Side-chain edits in a minibinder for TusB

The target was the sulfurtransferase TusB from Gammaproteobacteria.

Target sequence: MILHTVNKSPFSDSSFTDCLKFCRAGSSVLLIEDGVYAGKKATHYSELIENHRDITFYALAVDVNARGLKQDISTNITLISDSEFVELTVTHHSVQSWF

Starting binder sequence: MRRTIEEIARLAAKVTTVDEFMDYVRELLDVATDEGLIDFSLLEEYKTREEFEADVEAMAEEAQRDPGSPYSLPYIFGEALVFVNDFRNPELLQ

A model of the two together, with the target as the first chain:
């Protein structure tokens, strides 16, 4: 099981969409830093997330809150704490960063 | 007896001081280097392991110093875990 991390905004970088091309059913994608913008409601990217129901999407709550997105993140994305971030990382076999 | 990366991460999540936190960061780097997960001589982001450790410690100290900081020691450790487990192959990422 691979955990994919995306730290760049899809509005300025192709990393998020490139990551989705690589994902398989049951993949996990964690949005961190500016990558949390991929989860913004009513955007092309939140629609992509809603259409990939076989992928589990997470976002770091601290990065969402720091950018003022708490009320504007797609409900299909699971917000996780810093402790949950560490646990997620160690429970996956490997991590793939997209930058 | 050497801990696994998973055991180190669980211990690091329980510490509250920067000094103790950095002991676990160093142990993580020792294990990751021994297992071939990271080689600082091949990285462009950091020239030495000591440079990486200094950046991690500075982030940890700032997080502890600022009670209004949204970031925590577990967050910083998670970033370190991503860094040491990162499969950075440019040909696979293109």
């Amino acid at each position: 099981m691979i955990l994919h991390t995306v730290n760049k905004s899809p509005f300025s970088d192709s990393s998020f969409t490139d990551c989705l091309k690589f994902c398989r059913a049951g993949s996990s994608v964690l949005l961190i830093e500016d990558g949390v913008y991929a989860g913004k409601k009513a955007t092309h990217y939140s629609e992509l997330i809603e259409n990939h129901r076989d992928i589990t999407f997470y976002a770091l709550a601290v990065d969402v809150n720091a950018r003022g997105l708490k009320q504007d993140i797609s409900t299909n994305i699971t917000l996780i704490s810093d402790s949950e971030f560490v646990e997620l990382t160690v429970t996956h076999h490997s991590v793939q960063s997209w930058f | 007896m050497r801990r696994t990366i998973e055991e180190i991460a669980r211990l690091a999540a329980k510490v509250t001081t920067v000094d103790e936190f950095m002991d676990y960061v160093r142990e993580l780097l020792d294990v990751a280097t021994d297992e071939g997960l990271i080689d600082f001589s091949l990285l462009e982001e950091y020239k030495t392991r000591e440079e990486f450790e200094a950046d991690v410690e500075a982030m940890a100290e700032e997080a502890q110093r600022d009670p209004g900081s949204p970031y925590s020691l577990p967050y910083i450790f998670g970033e370190a875990l991503v860094f040491v487990n990162d499969f950075r192959n440019p040909e696979l990422l293109q």

All structures and binding outcomes here were computed, and none was measured by experiment.

The first trial edited the starting binder by Y75A, and it was predicted to bind less strongly. Tyr75, in the binder's fourth helix, had rested against the target's Leu60, Asp82 and Phe85. With alanine there, the binder could not be placed reliably, perhaps because a methyl group left most of that surface uncovered. The starting design remained the incumbent, the best design so far and the basis for the next edit.

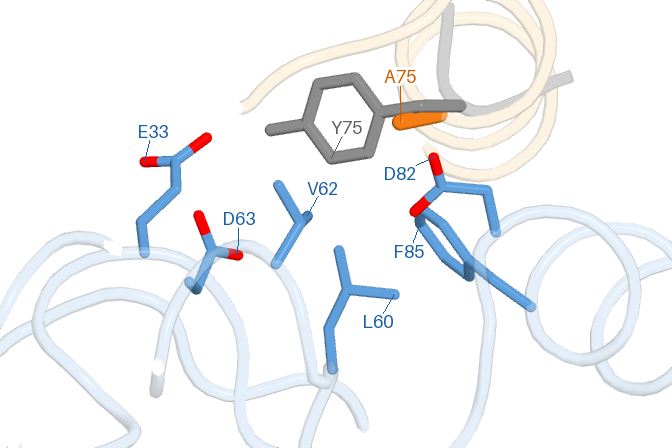
Y75A near target Leu60, Asp82 and Phe85, with the old side chain gray, the new one orange and target residues blue. These views use one predicted model apiece and draw its polar contacts as dashes; the text counts only contacts that most of the models share.

Judged against the incumbent, Y71V+L81S had a looser predicted hold. The binder's loop residue Tyr71 had touched target Val62 and hydrogen-bonded to target Asp63, while Leu81 in its fourth helix had covered target Val86, Thr89 and Val90. Valine cannot make that hydrogen bond and serine offers little nonpolar surface, but the variant had no dependable bound structure, and neither edit could be blamed alone.

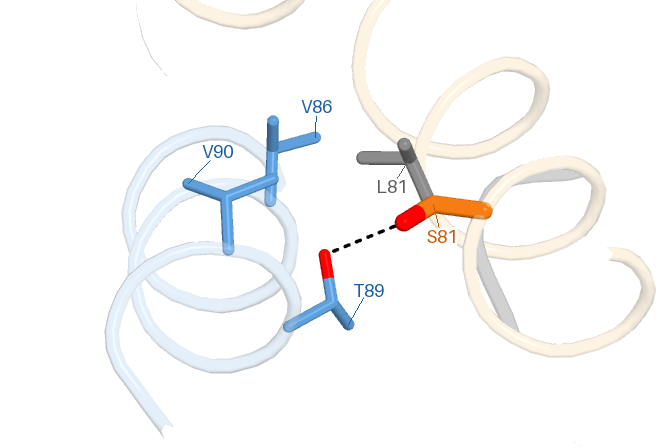
L81S beside target Val86, Thr89 and Val90.

For Y75M, the predicted change in binding was a decrease. No trustworthy placement emerged to show whether methionine kept the tyrosine's contacts with target Leu60, Asp82 and Phe85. A long, flexible, nonpolar side chain was apparently no substitute for the ring and its hydroxyl.

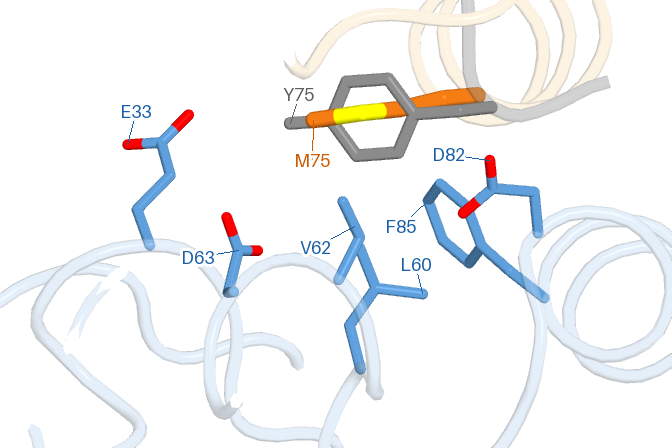
Y75M facing target Leu60, Asp82 and Phe85.

Edited by E79L, the binder was expected to bind about as strongly as before. Glu79, in its fourth helix, had sat near the target's Glu33, another negative charge. Leucine removed that pairing and lay against target Phe85. The exchange looked chemically favorable, and the contacts did not explain the lack of gain. The edit was not kept.

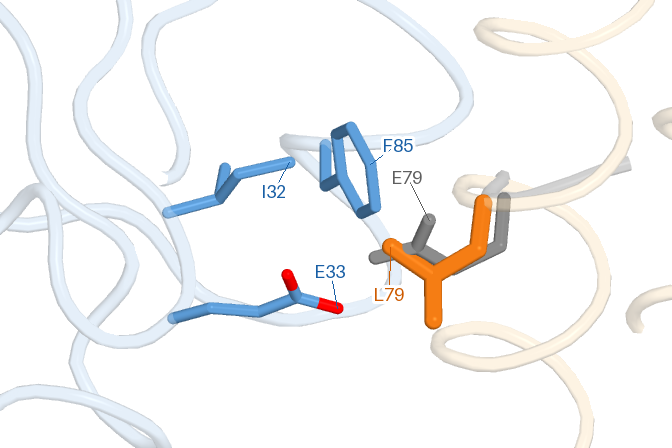
E79L near target Ile32, Glu33 and Phe85.

The modelled hold of Y75R was firmer than the incumbent's. Arginine preserved the packing against target Leu60, Asp82 and Phe85 and added salt bridges to target Glu33 and Asp63. Binder Tyr71 also gained a hydrogen bond to that glutamate. Arginine probably suited the site because its hydrocarbon stem could cover nonpolar surface while its positive tip reached the neighboring acids. This variant became the incumbent.

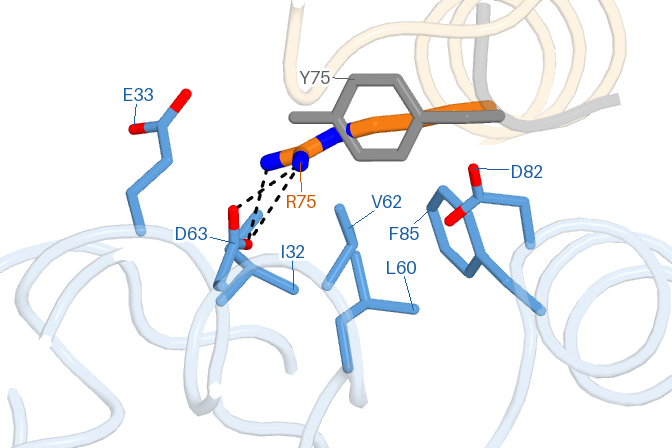
Y75R among target Glu33, Leu60, Asp63, Asp82 and Phe85.

The computed effect of R75L was a decrease in binding. Leucine still met target Leu60, Asp82 and Phe85, but the salt bridges vanished. Elsewhere the binder lost the hydrogen bond from its Tyr71 to target Glu33, the contact of its Glu79 with target Phe85, and the bond from its Asp86 to the backbone of target Ser97. Because the local packing survived, the comparison suggested that arginine's charge mattered.

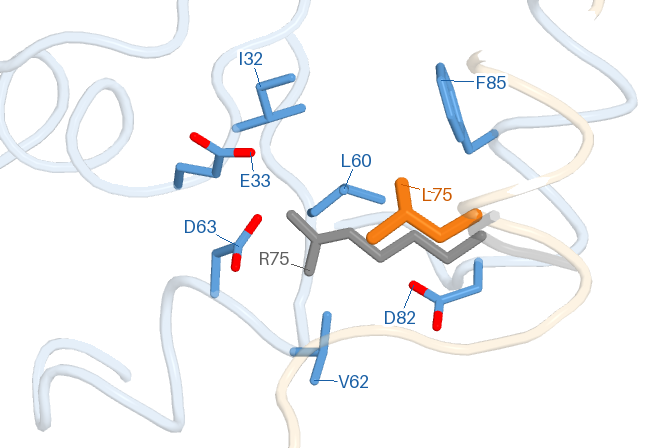
R75L among target Glu33, Leu60, Asp63, Asp82 and Phe85.

With S72M+L81F, the binder was predicted to bind far less strongly. Its loop residue Ser72 had hydrogen-bonded to target Asp82, and its Leu81 had leaned on target Thr89 and Val90. Methionine has no hydroxyl to offer the acid, and phenylalanine may have been too bulky. The position of this variant on the target was too uncertain to check either idea.

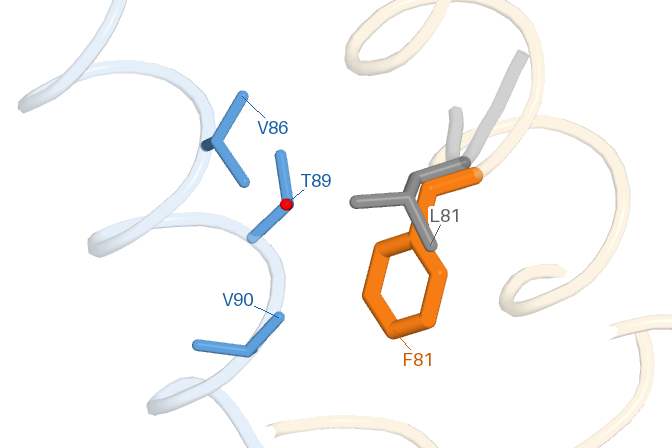
L81F beside target Val86, Thr89 and Val90.

Against the incumbent, R75E+N89T had a far looser predicted grip. No reliable complex emerged. Glutamate reversed the charge that had paired with target Glu33 and Asp63, making repulsion a plausible cause. Asn89, in the binder's fifth helix, had only grazed target Gln96, although a cost from replacing it could not be excluded.

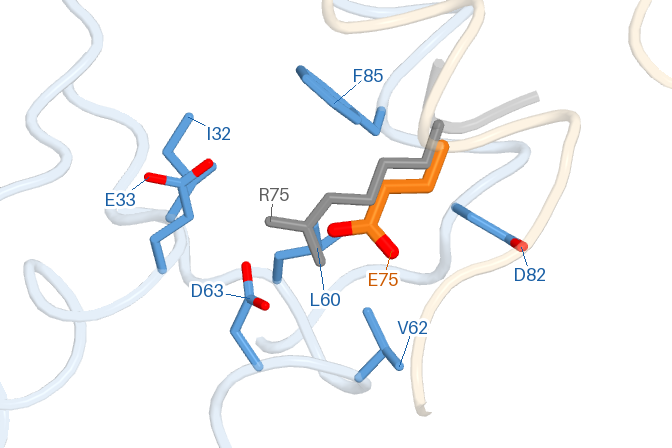
R75E near target Glu33, Asp63, Asp82 and Phe85.

For F77M+P90R, the predicted change in binding was a large increase. Neither Phe77 in the binder's fourth helix nor Pro90 in its fifth had kept a consistent contact with the target. Now Met77 lay against target Val86, and Arg90 hydrogen-bonded to the backbone of target His93. Binder Ala13 also met target Val86, binder Arg88 met target Phe99, and binder Asn85 formed a backbone-to-backbone hydrogen bond with target Val95. The bonds from binder Tyr71 to target Glu33 and from binder Asp86 to the target's Ser97 backbone were lost.

Flexible methionine may have fitted where a rigid ring could not, and replacing proline may have freed the nearby backbone, but neither edit was tried alone. Both were carried forward with Y75R in the new incumbent.

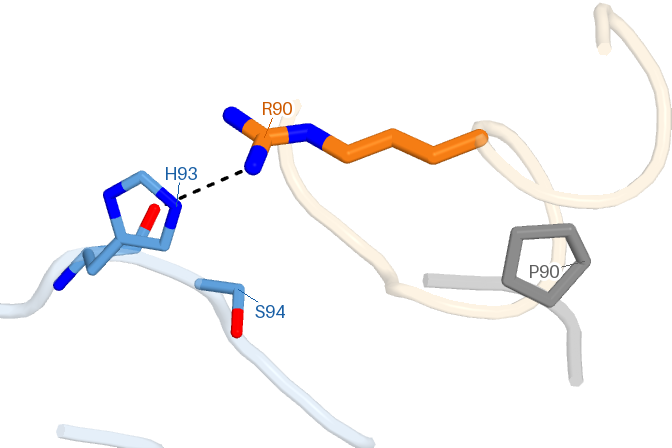
P90R near target His93 and Ser94, with the old binder laid onto the new pose.

Edited by D86E+R88A, the binder was expected to bind far less strongly. Its loop residue Asp86 and fifth-helix Arg88 had each hydrogen-bonded to target Ser97, with the arginine also lying on target Phe99. The longer glutamate merely brushed target Val95 and Ser97, and alanine made no lasting contact. Binder Asn85 and Phe87 lost their backbone pairing with Val95, which lies in a target strand. A new bond from binder Asn89 to the backbone of that valine evidently did not compensate.

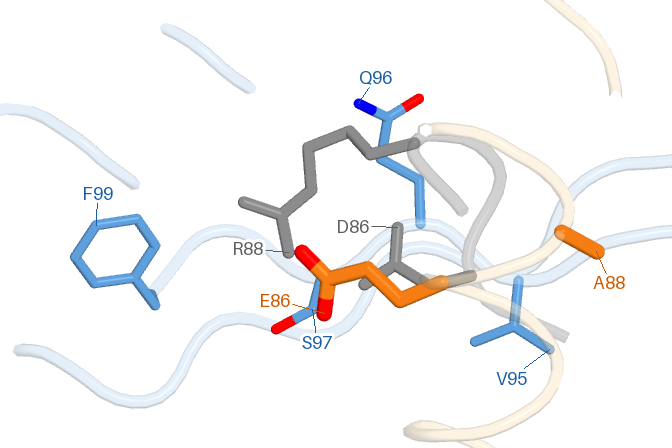
D86E+R88A beside target Val95, Gln96, Ser97 and Phe99.

The computed hold of D86Y+R88L was far looser than the incumbent's. Binder Tyr86 reached target Phe99, but binder Leu88 found no stable partner, and the hydrogen bonds to target Ser97 disappeared. The backbone pairing with target Val95 again gave way to a bond from binder Asn89. Nonpolar bulk seemed a poor replacement for this polar network.

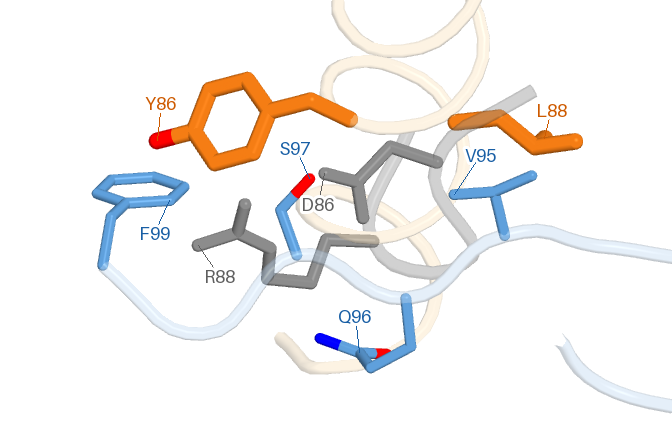
D86Y+R88L beside target Val95, Gln96, Ser97 and Phe99.

R88K brought a decrease in predicted binding. Where arginine had bonded to target Ser97 and rested on target Phe99, lysine only skimmed them. Since the positive charge was preserved, arginine's reach and its flat, hydrogen-bonding guanidinium group were probably what this position needed.

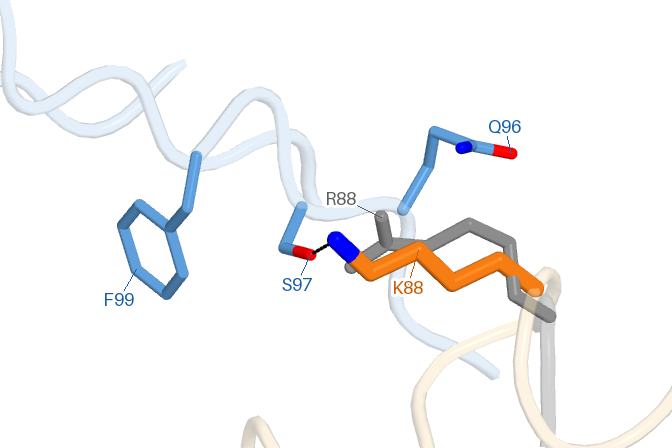
R88K near target Gln96, Ser97 and Phe99.

With R10W+R75N, the binder was predicted to bind much more weakly. Arg10, in its first helix, had formed a salt bridge with target Glu87, which tryptophan could only lie against. Binder Asn75 touched target Asp82 but gave up the salt bridges to target Glu33 and Asp63 and the contact with target Phe85. Binder Pro70 and Tyr71 settled onto target Val62, while binder Val82 left target Val95. Lost charge pairing was a likely cause, though each edit's share was unknown.

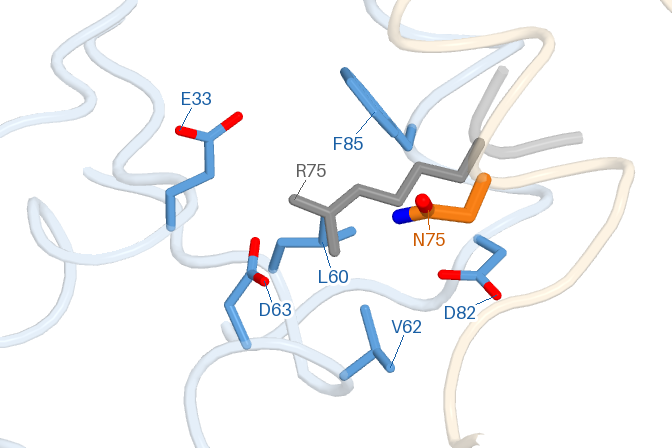
R75N near target Glu33, Asp63, Asp82 and Phe85.

Compared with the incumbent, P70I+M77W had a much looser modelled hold. The binder's loop residue Pro70 had only glanced off target Val62 and Asp82, and isoleucine made fuller contact with that valine. Binder Trp77 still met target Val86, but binder Ala13 no longer did, and binder Leu81 parted from target Val90. The large indole ring may have propped the surfaces apart, although removing proline could also have altered the loop.

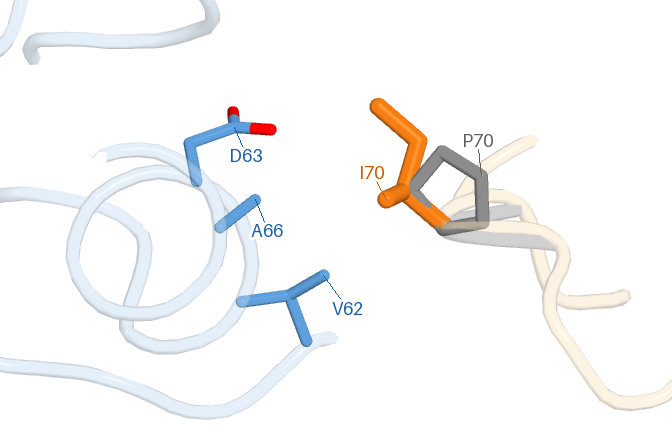
P70I near target Val62, Asp63 and Ala66.

For A13V, the computed change in binding was a decrease. In the binder's first helix, valine touched target Val86 as alanine had. However, binder Leu81 lost target Val90, and binder Asn85 and Phe87 lost their backbone bonds to target Val95. Binder Asp86 and Asn89 gained bonds to the target backbone at Ser97 and Val95, respectively. The branched side chain probably nudged the binder out of a close fit.

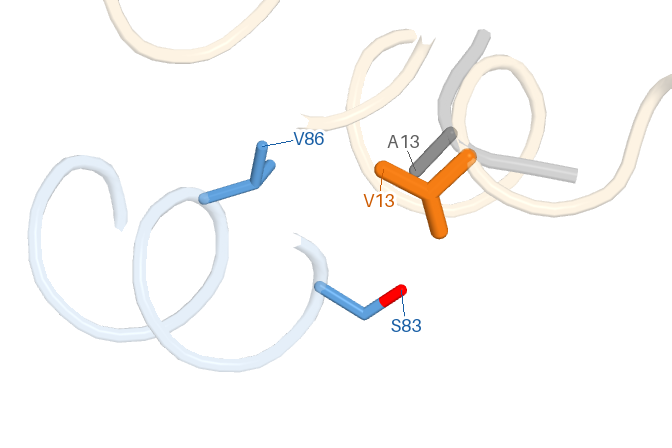
A13V beside target Ser83 and Val86.

Edited by L81S+N85V, the binder was expected to bind far less strongly. Leucine had spanned target Val86, Thr89 and Val90, whereas serine scarcely reached the threonine. At the end of the binder's fourth helix, Val85 still touched target Val95, but neither it nor binder Phe87 paired with that residue's backbone. Both trials containing L81S fared poorly, which suggested a need for nonpolar coverage there without isolating it.

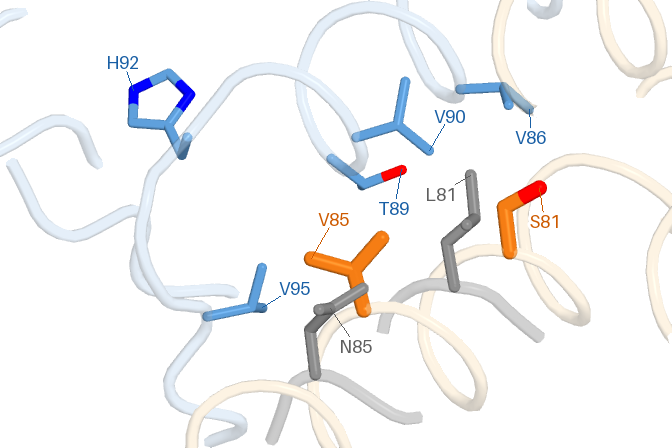
L81S+N85V near target Val86, Thr89, Val90 and Val95.

The predicted hold of Q64L was far looser than the incumbent's. Neither glutamine nor leucine at this position in the binder's third helix made persistent contact with the target, so direct contacts did not explain the result. Elsewhere the interface rearranged as it had with A13V, including loss of the backbone pairing with target Val95 and of binder Leu81's contact with target Val90.

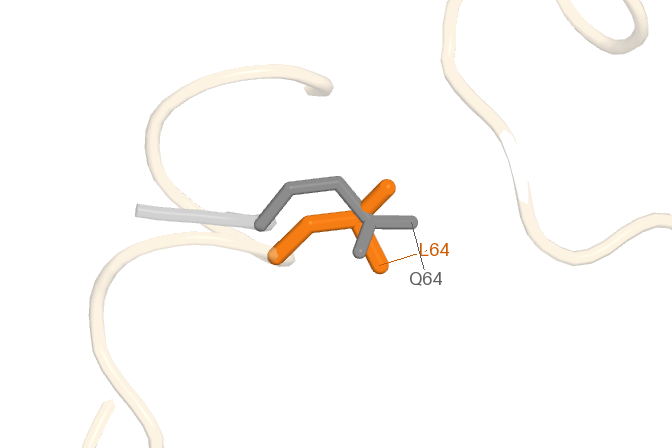
Q64L, with no target residue close enough to be drawn.

D86S produced a large decrease in computed binding. Serine lost the aspartate's hydrogen bond to target Ser97 and only brushed that residue and target Val95. Binder Arg88 came off target Phe99, and the backbone pairing with target Val95 was again exchanged for a bond from binder Asn89. This single edit isolated the importance of binder Asp86. As glutamate and tyrosine had accompanied the same exchange, a short carboxylate seemed best suited to keeping the segment aligned.

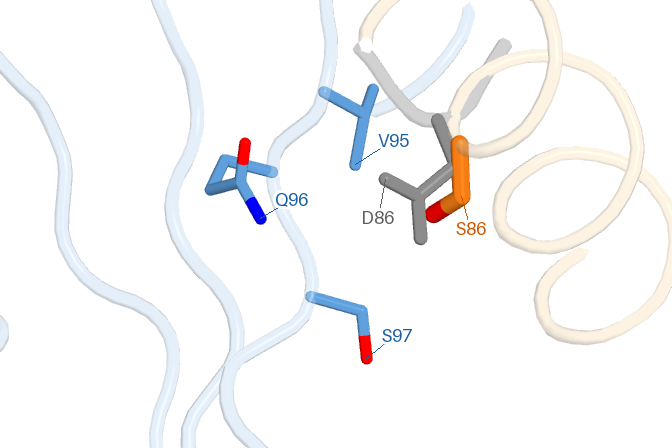
D86S beside target Val95, Gln96 and Ser97.

With R10V+L81Y, the binder was predicted to bind far less strongly. Binder Val10 touched target Val90 but could not keep the salt bridge to target Glu87. Binder Tyr81 retained target Thr89 and Val90 while losing Val86, and binder Asn85 lost its packing and backbone bond with target Val95. The missing charge, the larger ring or both could have been responsible.

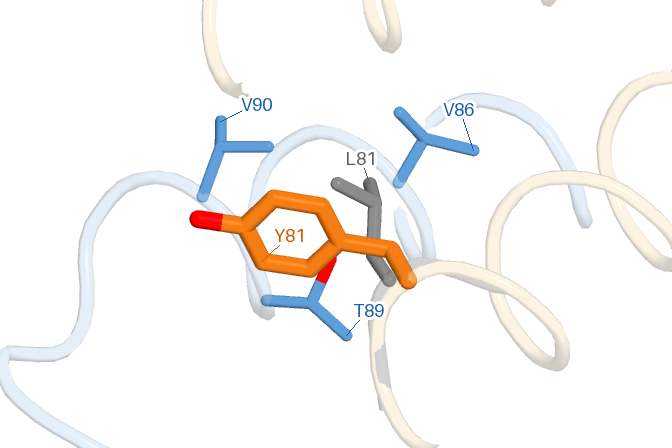
L81Y beside target Val86, Thr89 and Val90.

The best design in the series was Y75R+F77M+P90R, which had a confidently modelled interface and was predicted to bind far better than the start.

Final binder sequence: MRRTIEEIARLAAKVTTVDEFMDYVRELLDVATDEGLIDFSLLEEYKTREEFEADVEAMAEEAQRDPGSPYSLPRIMGEALVFVNDFRNRELLQ

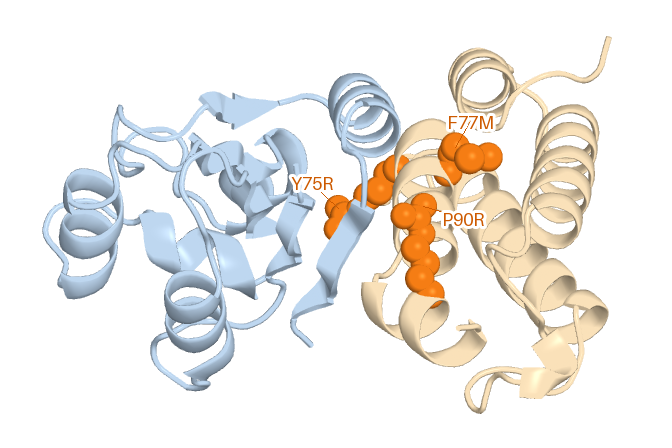
The whole final complex, with the target pale blue, the binder pale orange and the side chains changed by Y75R+F77M+P90R as orange spheres.

Overall, the predictions favored arginine at binder position 75, where it paired with target Glu33 and Asp63 while covering target Asp82 and Phe85. Variants with small, nonpolar or acidic side chains there did worse. Against the target helix bearing Val86, Thr89 and Val90, the favored binder offered a small Ala13 and the medium-sized, nonpolar Met77 and Leu81. Its Arg10 paired with target Glu87 and its Ser72 bonded to target Asp82. Extra bulk along this helix appeared best avoided, although among these positions only 13 was edited alone.

Along the target's C-terminal strand, the predictions favored backbone pairing of binder Asn85 and Phe87 with target Val95. They also favored binder Asp86 and Arg88 at target Ser97, with that arginine on target Phe99, and binder Arg90, introduced together with Met77, at the backbone of target His93. Serine at binder position 86 and even lysine at 88 were edits to avoid, as were more distant edits that disturbed the modelled pairing with the strand.